Biochemist: What are we starting from?

Structural biologist: The target, an SRPBCC family protein, is: MATASATIDIPASADKVWQLIGGFNSLPDWLPFIAQSELSEGGRVRSLRTADGAEVVERLRTFDDAAKTYSYSIVQAPFPATDYLATILVETQGDGARVTWSGRFAPQGVSEEEVVALFSGIYQGGLEALRANYPG

The starting minibinder is: RRRRRRRRRRRALRRELEPNLRILEKFERRARANEAGSSGQLRGLASFFRLLIRMYEDLERSER

The two are predicted to dock like this:
């Protein structure tokens, strides 16, 4: 079982950041490589289209609006991993927010190093793109 | 001065992103070579690494 995690500080309140990223359907609003998202199954499944047209389907596992965190698993994706569970967490940090995006997964058909690079790249790059929305 | 703040942001972002960008480039090359010589479940992986590389390059260029 492998893991990846990224953390970033954003100069906006945790409430403001959560308003942008806390909705399960919100990825196209802040992730540059996700072009579309559509909810199904009462909002518990998101069907994503990447910027290059690939399909990724994910299922919400836990959601806590007061704690500003949710977790999700993969239903279908072109990623070489199984047993995927990831979490987004937003915390107050001084006058701003700290966002942590982390996951655990098992490599499938590739080295552990390769799958860790994939998800570390997603998490760190995605959080840096998120921070760019707050030039502050 | 605005120019100095931009240079500091770009320098700091480059330091945070550069190690991961080099790793992503390594694995994009490996995934591409595997597609050329192997079958199966790794199709599209090189393409996805290229998407991530593009995002990182845009962030390095960006002053957002």

Every structure and outcome here is a computational prediction, with nothing measured.

Biochemist: How does the binder sit?

Structural biologist: It has two helices. The first runs along the target helix bearing E114, Q124 and E128. The second sets F48, L52 and M55 against a hydrophobic patch around target F33, while binder Y56 and L59 lie over target G125.

Biochemist: Trial 1 is R5V, N20R and F49R. What do the old residues do?

Structural biologist: R5 has no lasting contact, N20 hydrogen-bonds to target Q124, and F49 rests on target E114 and L118. The variant ranks far worse and cannot be placed reliably. Putting charge beside L118 may be costly, but the changes are not separated.

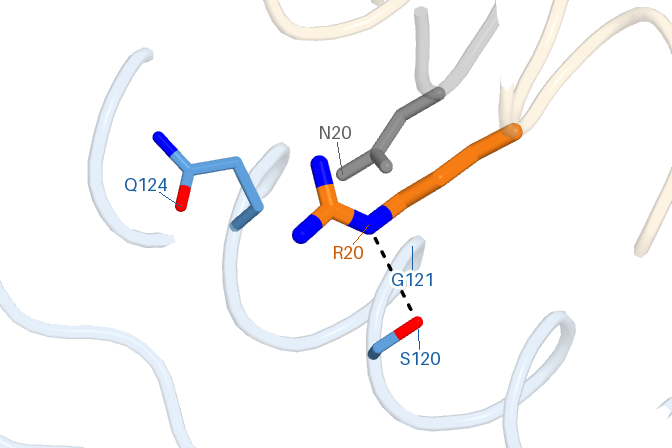
N20R near target S120, G121 and Q124, with the old side chain gray, the new one orange and target residues blue. These views use one predicted model apiece and draw its polar contacts as dashes; the text follows the consensus of the predictions, so the two can differ.

Biochemist: What about M55F in trial 2?

Structural biologist: M55 lies against target P32, F33 and G125. The predicted loss is large, leaving the binding mode uncertain. A rigid ring probably fits less readily than flexible methionine.

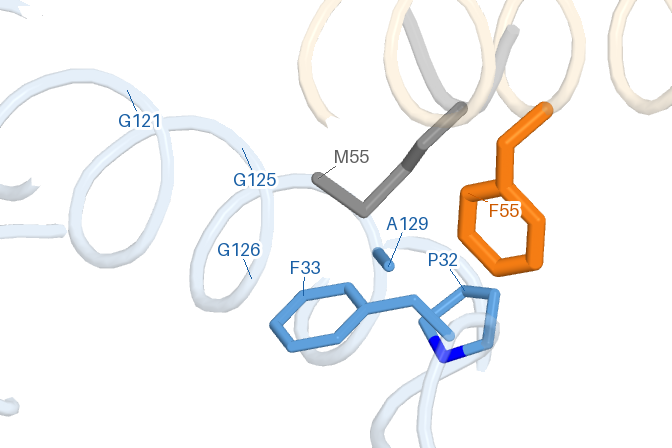
M55F near target P32, F33 and G125.

Biochemist: And L59A in trial 3?

Structural biologist: L59 covers target G125, E128 and A129. Predicted affinity is much lower, with no dependable placement. Alanine is probably too short to cover that surface.

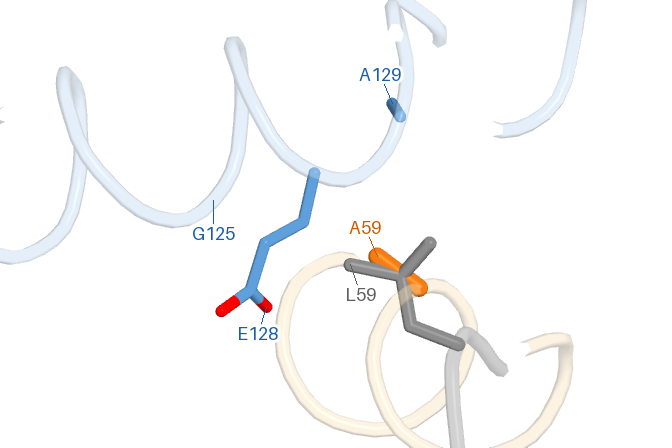
L59A beside target G125, E128 and A129.

Biochemist: Trial 4 is N20L, at the residue bonded to target Q124.

Structural biologist: The modelled interface improves greatly, and this becomes the working design. L20 only grazes target A117, but the binder shifts: I23 meets target E114, F27 trades target E113 and A117 for V110, and E16 settles against target Q124, away from the like charge of E128. The gain may come from that reseating more than from leucine's own contact.

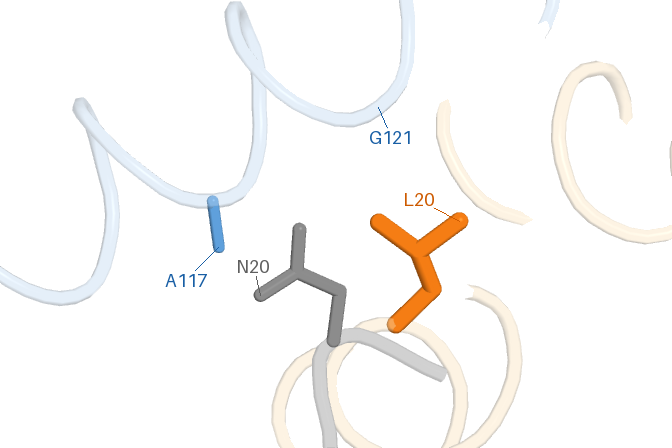
N20L near target A117 and G121.

Biochemist: Trial 5 combines L13K, S47F and Y56T.

Structural biologist: L13 touches target E128, S47 hydrogen-bonds to target D52, and Y56 lies on target G121 and G125, bonding to their backbone. This is a far poorer predicted binder, with no clear docking position. Threonine probably cannot reach as tyrosine does, though any of the changes could contribute.

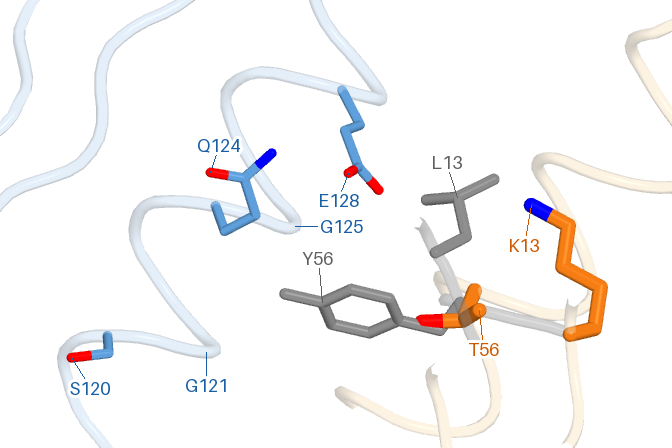
Y56T and L13K near target G121, G125 and E128.

Biochemist: How do L20Q, L45I, F49H and Y56A fare in trial 6?

Structural biologist: L20 brushes target A117, L45 meets target P80, F49 meets target L118, and Y56 holds the glycine backbone. The modelled interface deteriorates sharply, and the orientation is unresolved. Several nonpolar contacts are disturbed at once, so the cause is unclear.

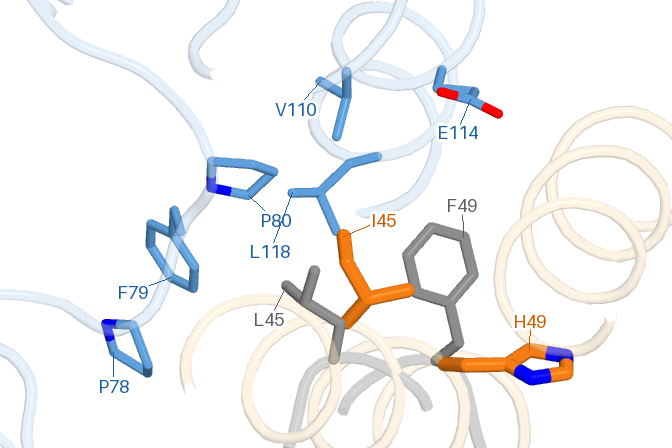
L45I and F49H near target P80 and L118.

Biochemist: Trial 7 brings E16L, S47K, F48W and M55H.

Structural biologist: E16 leans on target Q124, S47 bonds to target D52, F48 nestles among target F33, T50, F79, L118 and I122, and M55 adjoins target P32 and F33. The result ranks far worse, without a trustworthy arrangement. Crowding by the new rings is one possibility.

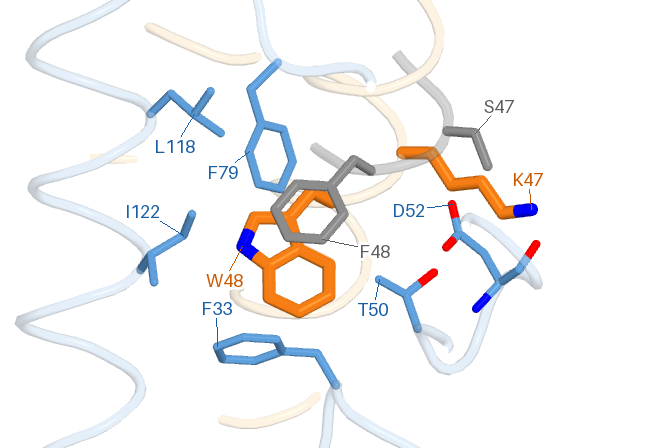
F48W and S47K near target F33, D52 and F79.

Biochemist: What does R30H do in trial 8?

Structural biologist: R30 just skims target G109 and E114. The predicted loss is large, and the binder finds no definite position. Positive charge near E114 may help, but such faint contacts do not explain the size of the effect.

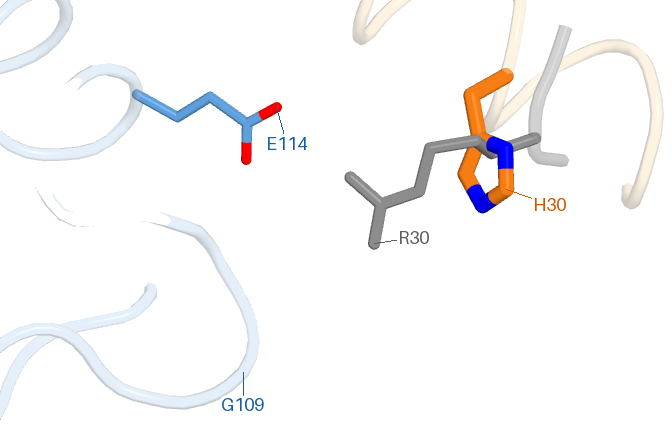
R30H beside target G109 and E114.

Biochemist: Trial 9 is M55F again, now with L20 present.

Structural biologist: M55 still touches target P32, F33 and G125. Predicted affinity is again much lower and the placement uncertain. The reseating apparently makes the ring no easier to accommodate.

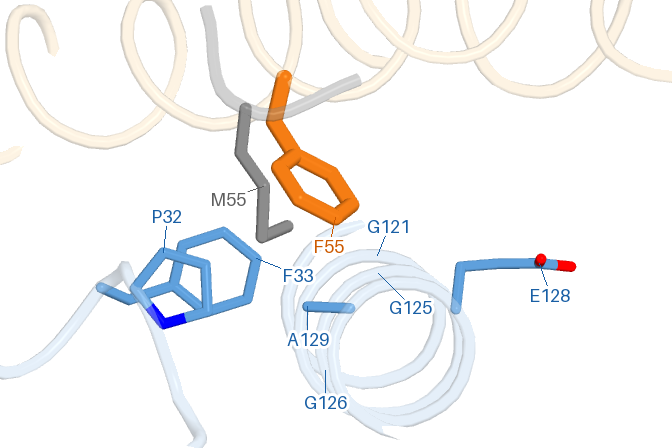
M55F with target P32, F33 and G125.

Biochemist: Trial 10 has R9F, F27W and L45K.

Structural biologist: R9 is near the like-charged target R131, F27 contacts target V110 and E114, and L45 rests on target P80. The variant ranks far worse, with no convincing complex. Extra bulk at 27 or charge against proline might outweigh any relief from repulsion.

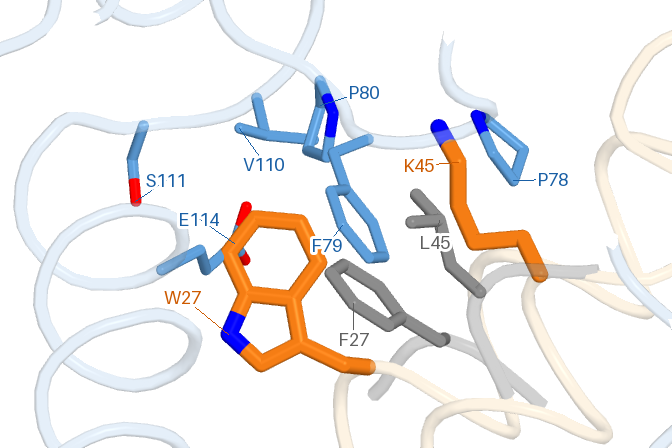
L45K and F27W near target P80, V110 and E114.

Biochemist: And G44Q in trial 11?

Structural biologist: G44 has no regular partner. The ranking is essentially unchanged, so the working design stays. Q44 reaches target P78 and F49 gains target A117, while F48 exchanges target T50, L118 and I122 for A54 and P78. These shifts may cancel out.

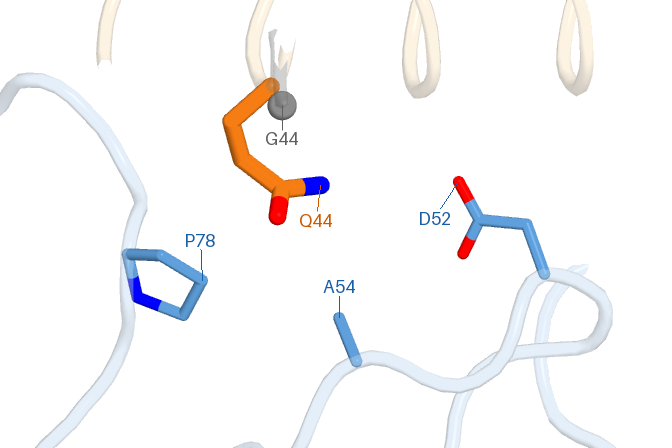
G44Q near target D52, A54 and P78.

Biochemist: Trial 12 joins G44Q with R5E, E16M and R30K.

Structural biologist: R5 and G44 make no stable contact, E16 lies against target Q124, and R30 grazes target G109 and E114. This is a better predicted binder, and all four changes carry forward. M16 keeps the Q124 contact, Q44 reaches target P78, and E5 and K30 have no steady partners. Uncharged methionine may suit that spot, but only G44Q has a trial of its own, and that is neutral.

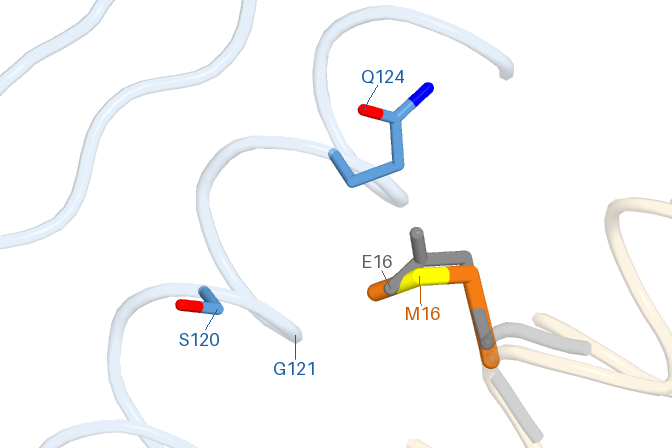
E16M beside target S120, G121 and Q124.

Biochemist: Trial 13 is R9D, Q44I, F48Y and L52I.

Structural biologist: R9 neighbours target R131, Q44 touches target P78, F48 fills the patch by target F33 and F79, and L52 meets target F33 and I122. The modelled interface deteriorates markedly. D9 has no partner, I44 keeps P78, and I52 adds target L118 and G121. Y48 bonds to the P78 backbone but leaves target T50 and I122. Binder R54 gains a salt bridge to target D52, while S47 loses its hydrogen bond there and Y56 lets go of G121. The new polar contacts may not repay those losses.

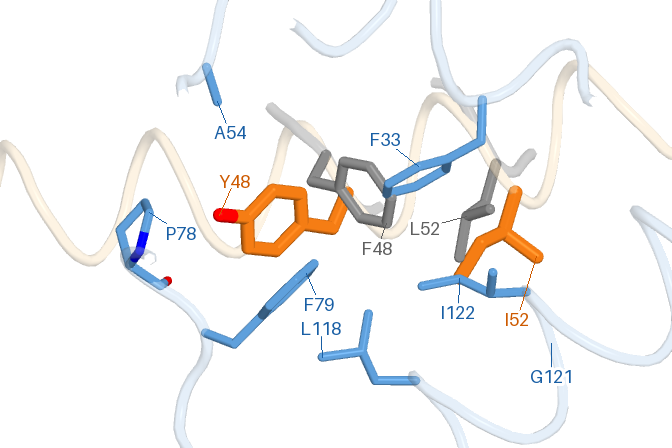
F48Y and L52I among target F33, P78, F79 and I122.

Biochemist: What of Q44N, L45Q, Y56T and L59M in trial 14?

Structural biologist: Q44 and L45 rest on target P78 and P80, Y56 bonds to target G121 and G125, and L59 covers target E128 and A129. Predicted affinity is far lower, and the binder's position is in doubt. Weakening both ends of the second helix's contact face could account for it.

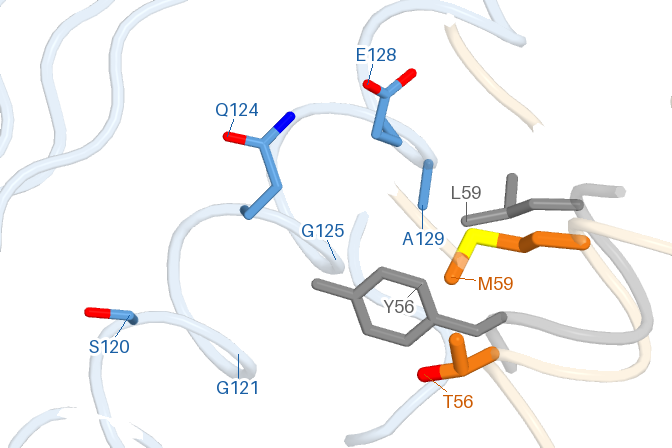
L59M and Y56T near target G121, G125 and A129.

Biochemist: Trial 15 makes R22H, F49Y, M55Y and L59W.

Structural biologist: R22 brushes target E113, F49 touches target L118, M55 sits by target P32 and F33, and L59 lies on target E128 and A129. There is a large predicted loss, with no reliable geometry. Bulky rings at 55 and 59 may hold the helices apart, though neither change is isolated.

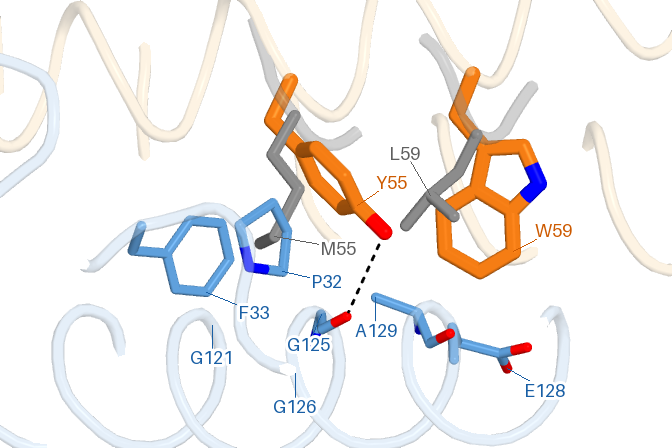
M55Y and L59W near target F33, G125 and A129.

Biochemist: Trial 16 is L13N, P19H and I23V.

Structural biologist: L13 touches target E128, P19 has no lasting contact, and I23 meets target E114. The variant ranks better and becomes the working design. N13 keeps E128 and hydrogen-bonds to target Q124, H19 reaches target E113 and A117, and V23 keeps E114. Binder R9 now pairs with target E128, A12 bonds to Q124 through backbone, and M16 gains target G121, although K26 loses its salt bridge to E114. Removing proline may also regularize the helix, but credit belongs to the set.

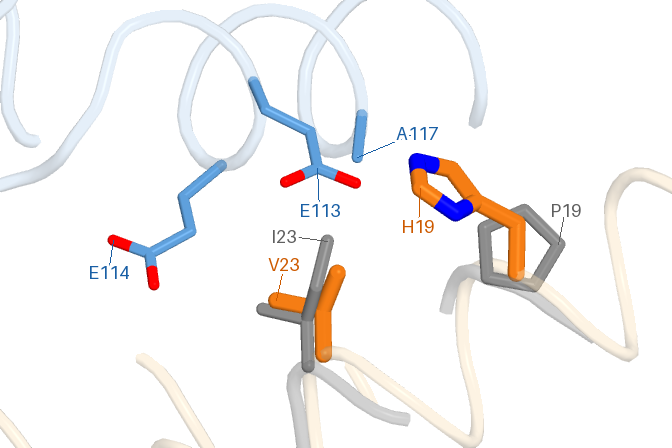
I23V and P19H beside target E113, E114 and A117.

Biochemist: How about M16N in trial 17?

Structural biologist: M16 spans target S120, G121 and Q124. The variant is a poorer predicted binder. N16 only skims Q124, and binder A12 loses its hydrogen bond there. A short polar side chain probably cannot cover the same stretch.

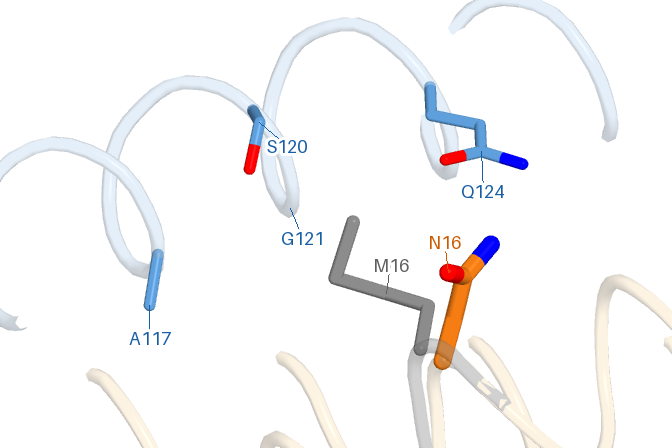
M16N near target S120, G121 and Q124.

Biochemist: And Y56I in trial 18?

Structural biologist: Y56 lies over target G121 and G125 and bonds to their backbone. Predicted affinity is lower. I56 retains only a G125 contact, and a new hydrogen bond from H19 to target E113 does not compensate. Glycines leave the backbone exposed, which likely suits tyrosine's flat ring and hydroxyl.

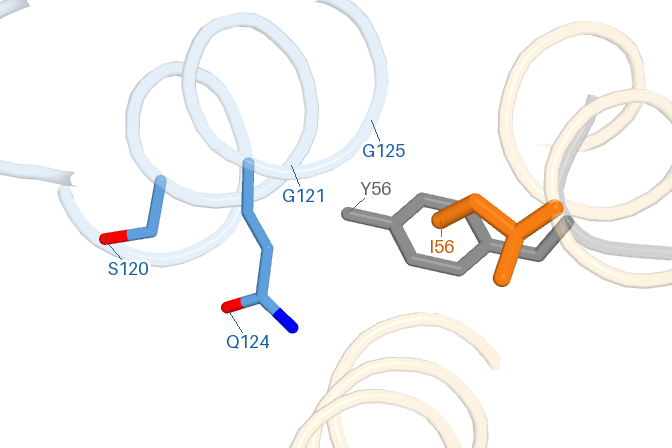
Y56I beside target G121 and G125.

Biochemist: Trial 19 combines L42K, L51A and M55F.

Structural biologist: L42 has no steady partner here, L51 touches target F33, A51 and D52, and M55 meets target P32, F33 and G125. The modelled interface deteriorates greatly. Neither K42 nor the binder's A51 holds a contact, while F55 keeps methionine's partners and adds target A129. Binder F27, Q44 and F49 lose contacts with target V110, D52 and A117, respectively. The ring may unsettle the fit, with the loss of L51 adding to the cost.

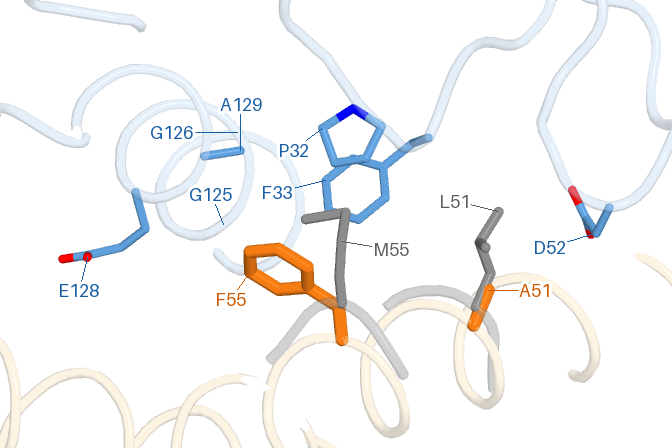
M55F and L51A near target P32, F33 and D52.

Biochemist: Which design is best overall?

Structural biologist: The one from trial 16, which ranks far better than the start and has a confidently predicted interface. It carries R5E, L13N, E16M, P19H, N20L, I23V, R30K and G44Q: RRRRERRRRRRANRRMLEHLLRVLEKFERKARANEAGSSGQLRQLASFFRLLIRMYEDLERSER

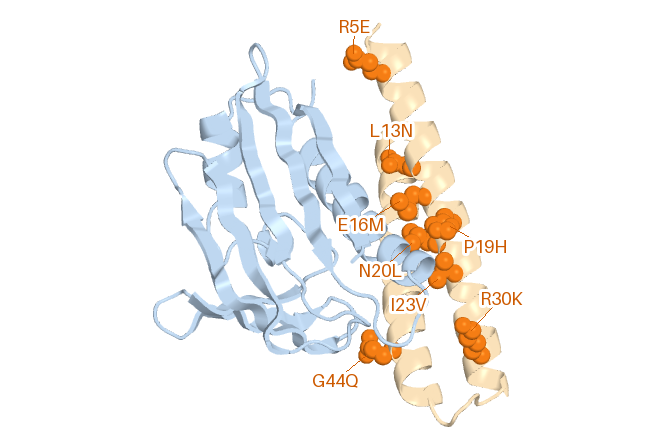
The final complex, with the target pale blue, the binder pale orange and side chains that differ from the start as orange spheres.

Biochemist: So what does this target want from a binder?

Structural biologist: The predictions favor a hydrophobic second helix, with F48, L51 and L52 around target F33, F49 on target L118 and L45 on target P80, though these are altered only in combinations. Single changes support flexible methionine at 55, tyrosine at 56 against the glycine backbone, and leucine at 59.

On the first helix, they favor leucine at 20 and the long, uncharged methionine at 16. Polar groups occupy the margins: N13 and Q44 bond to target Q124 and D52, while R9, K26 and K30 pair with target E128, E113 and E114 in the final model. The predictions argue against rings at 55, shorter side chains at 16, 56 or 59, and histidine at 30.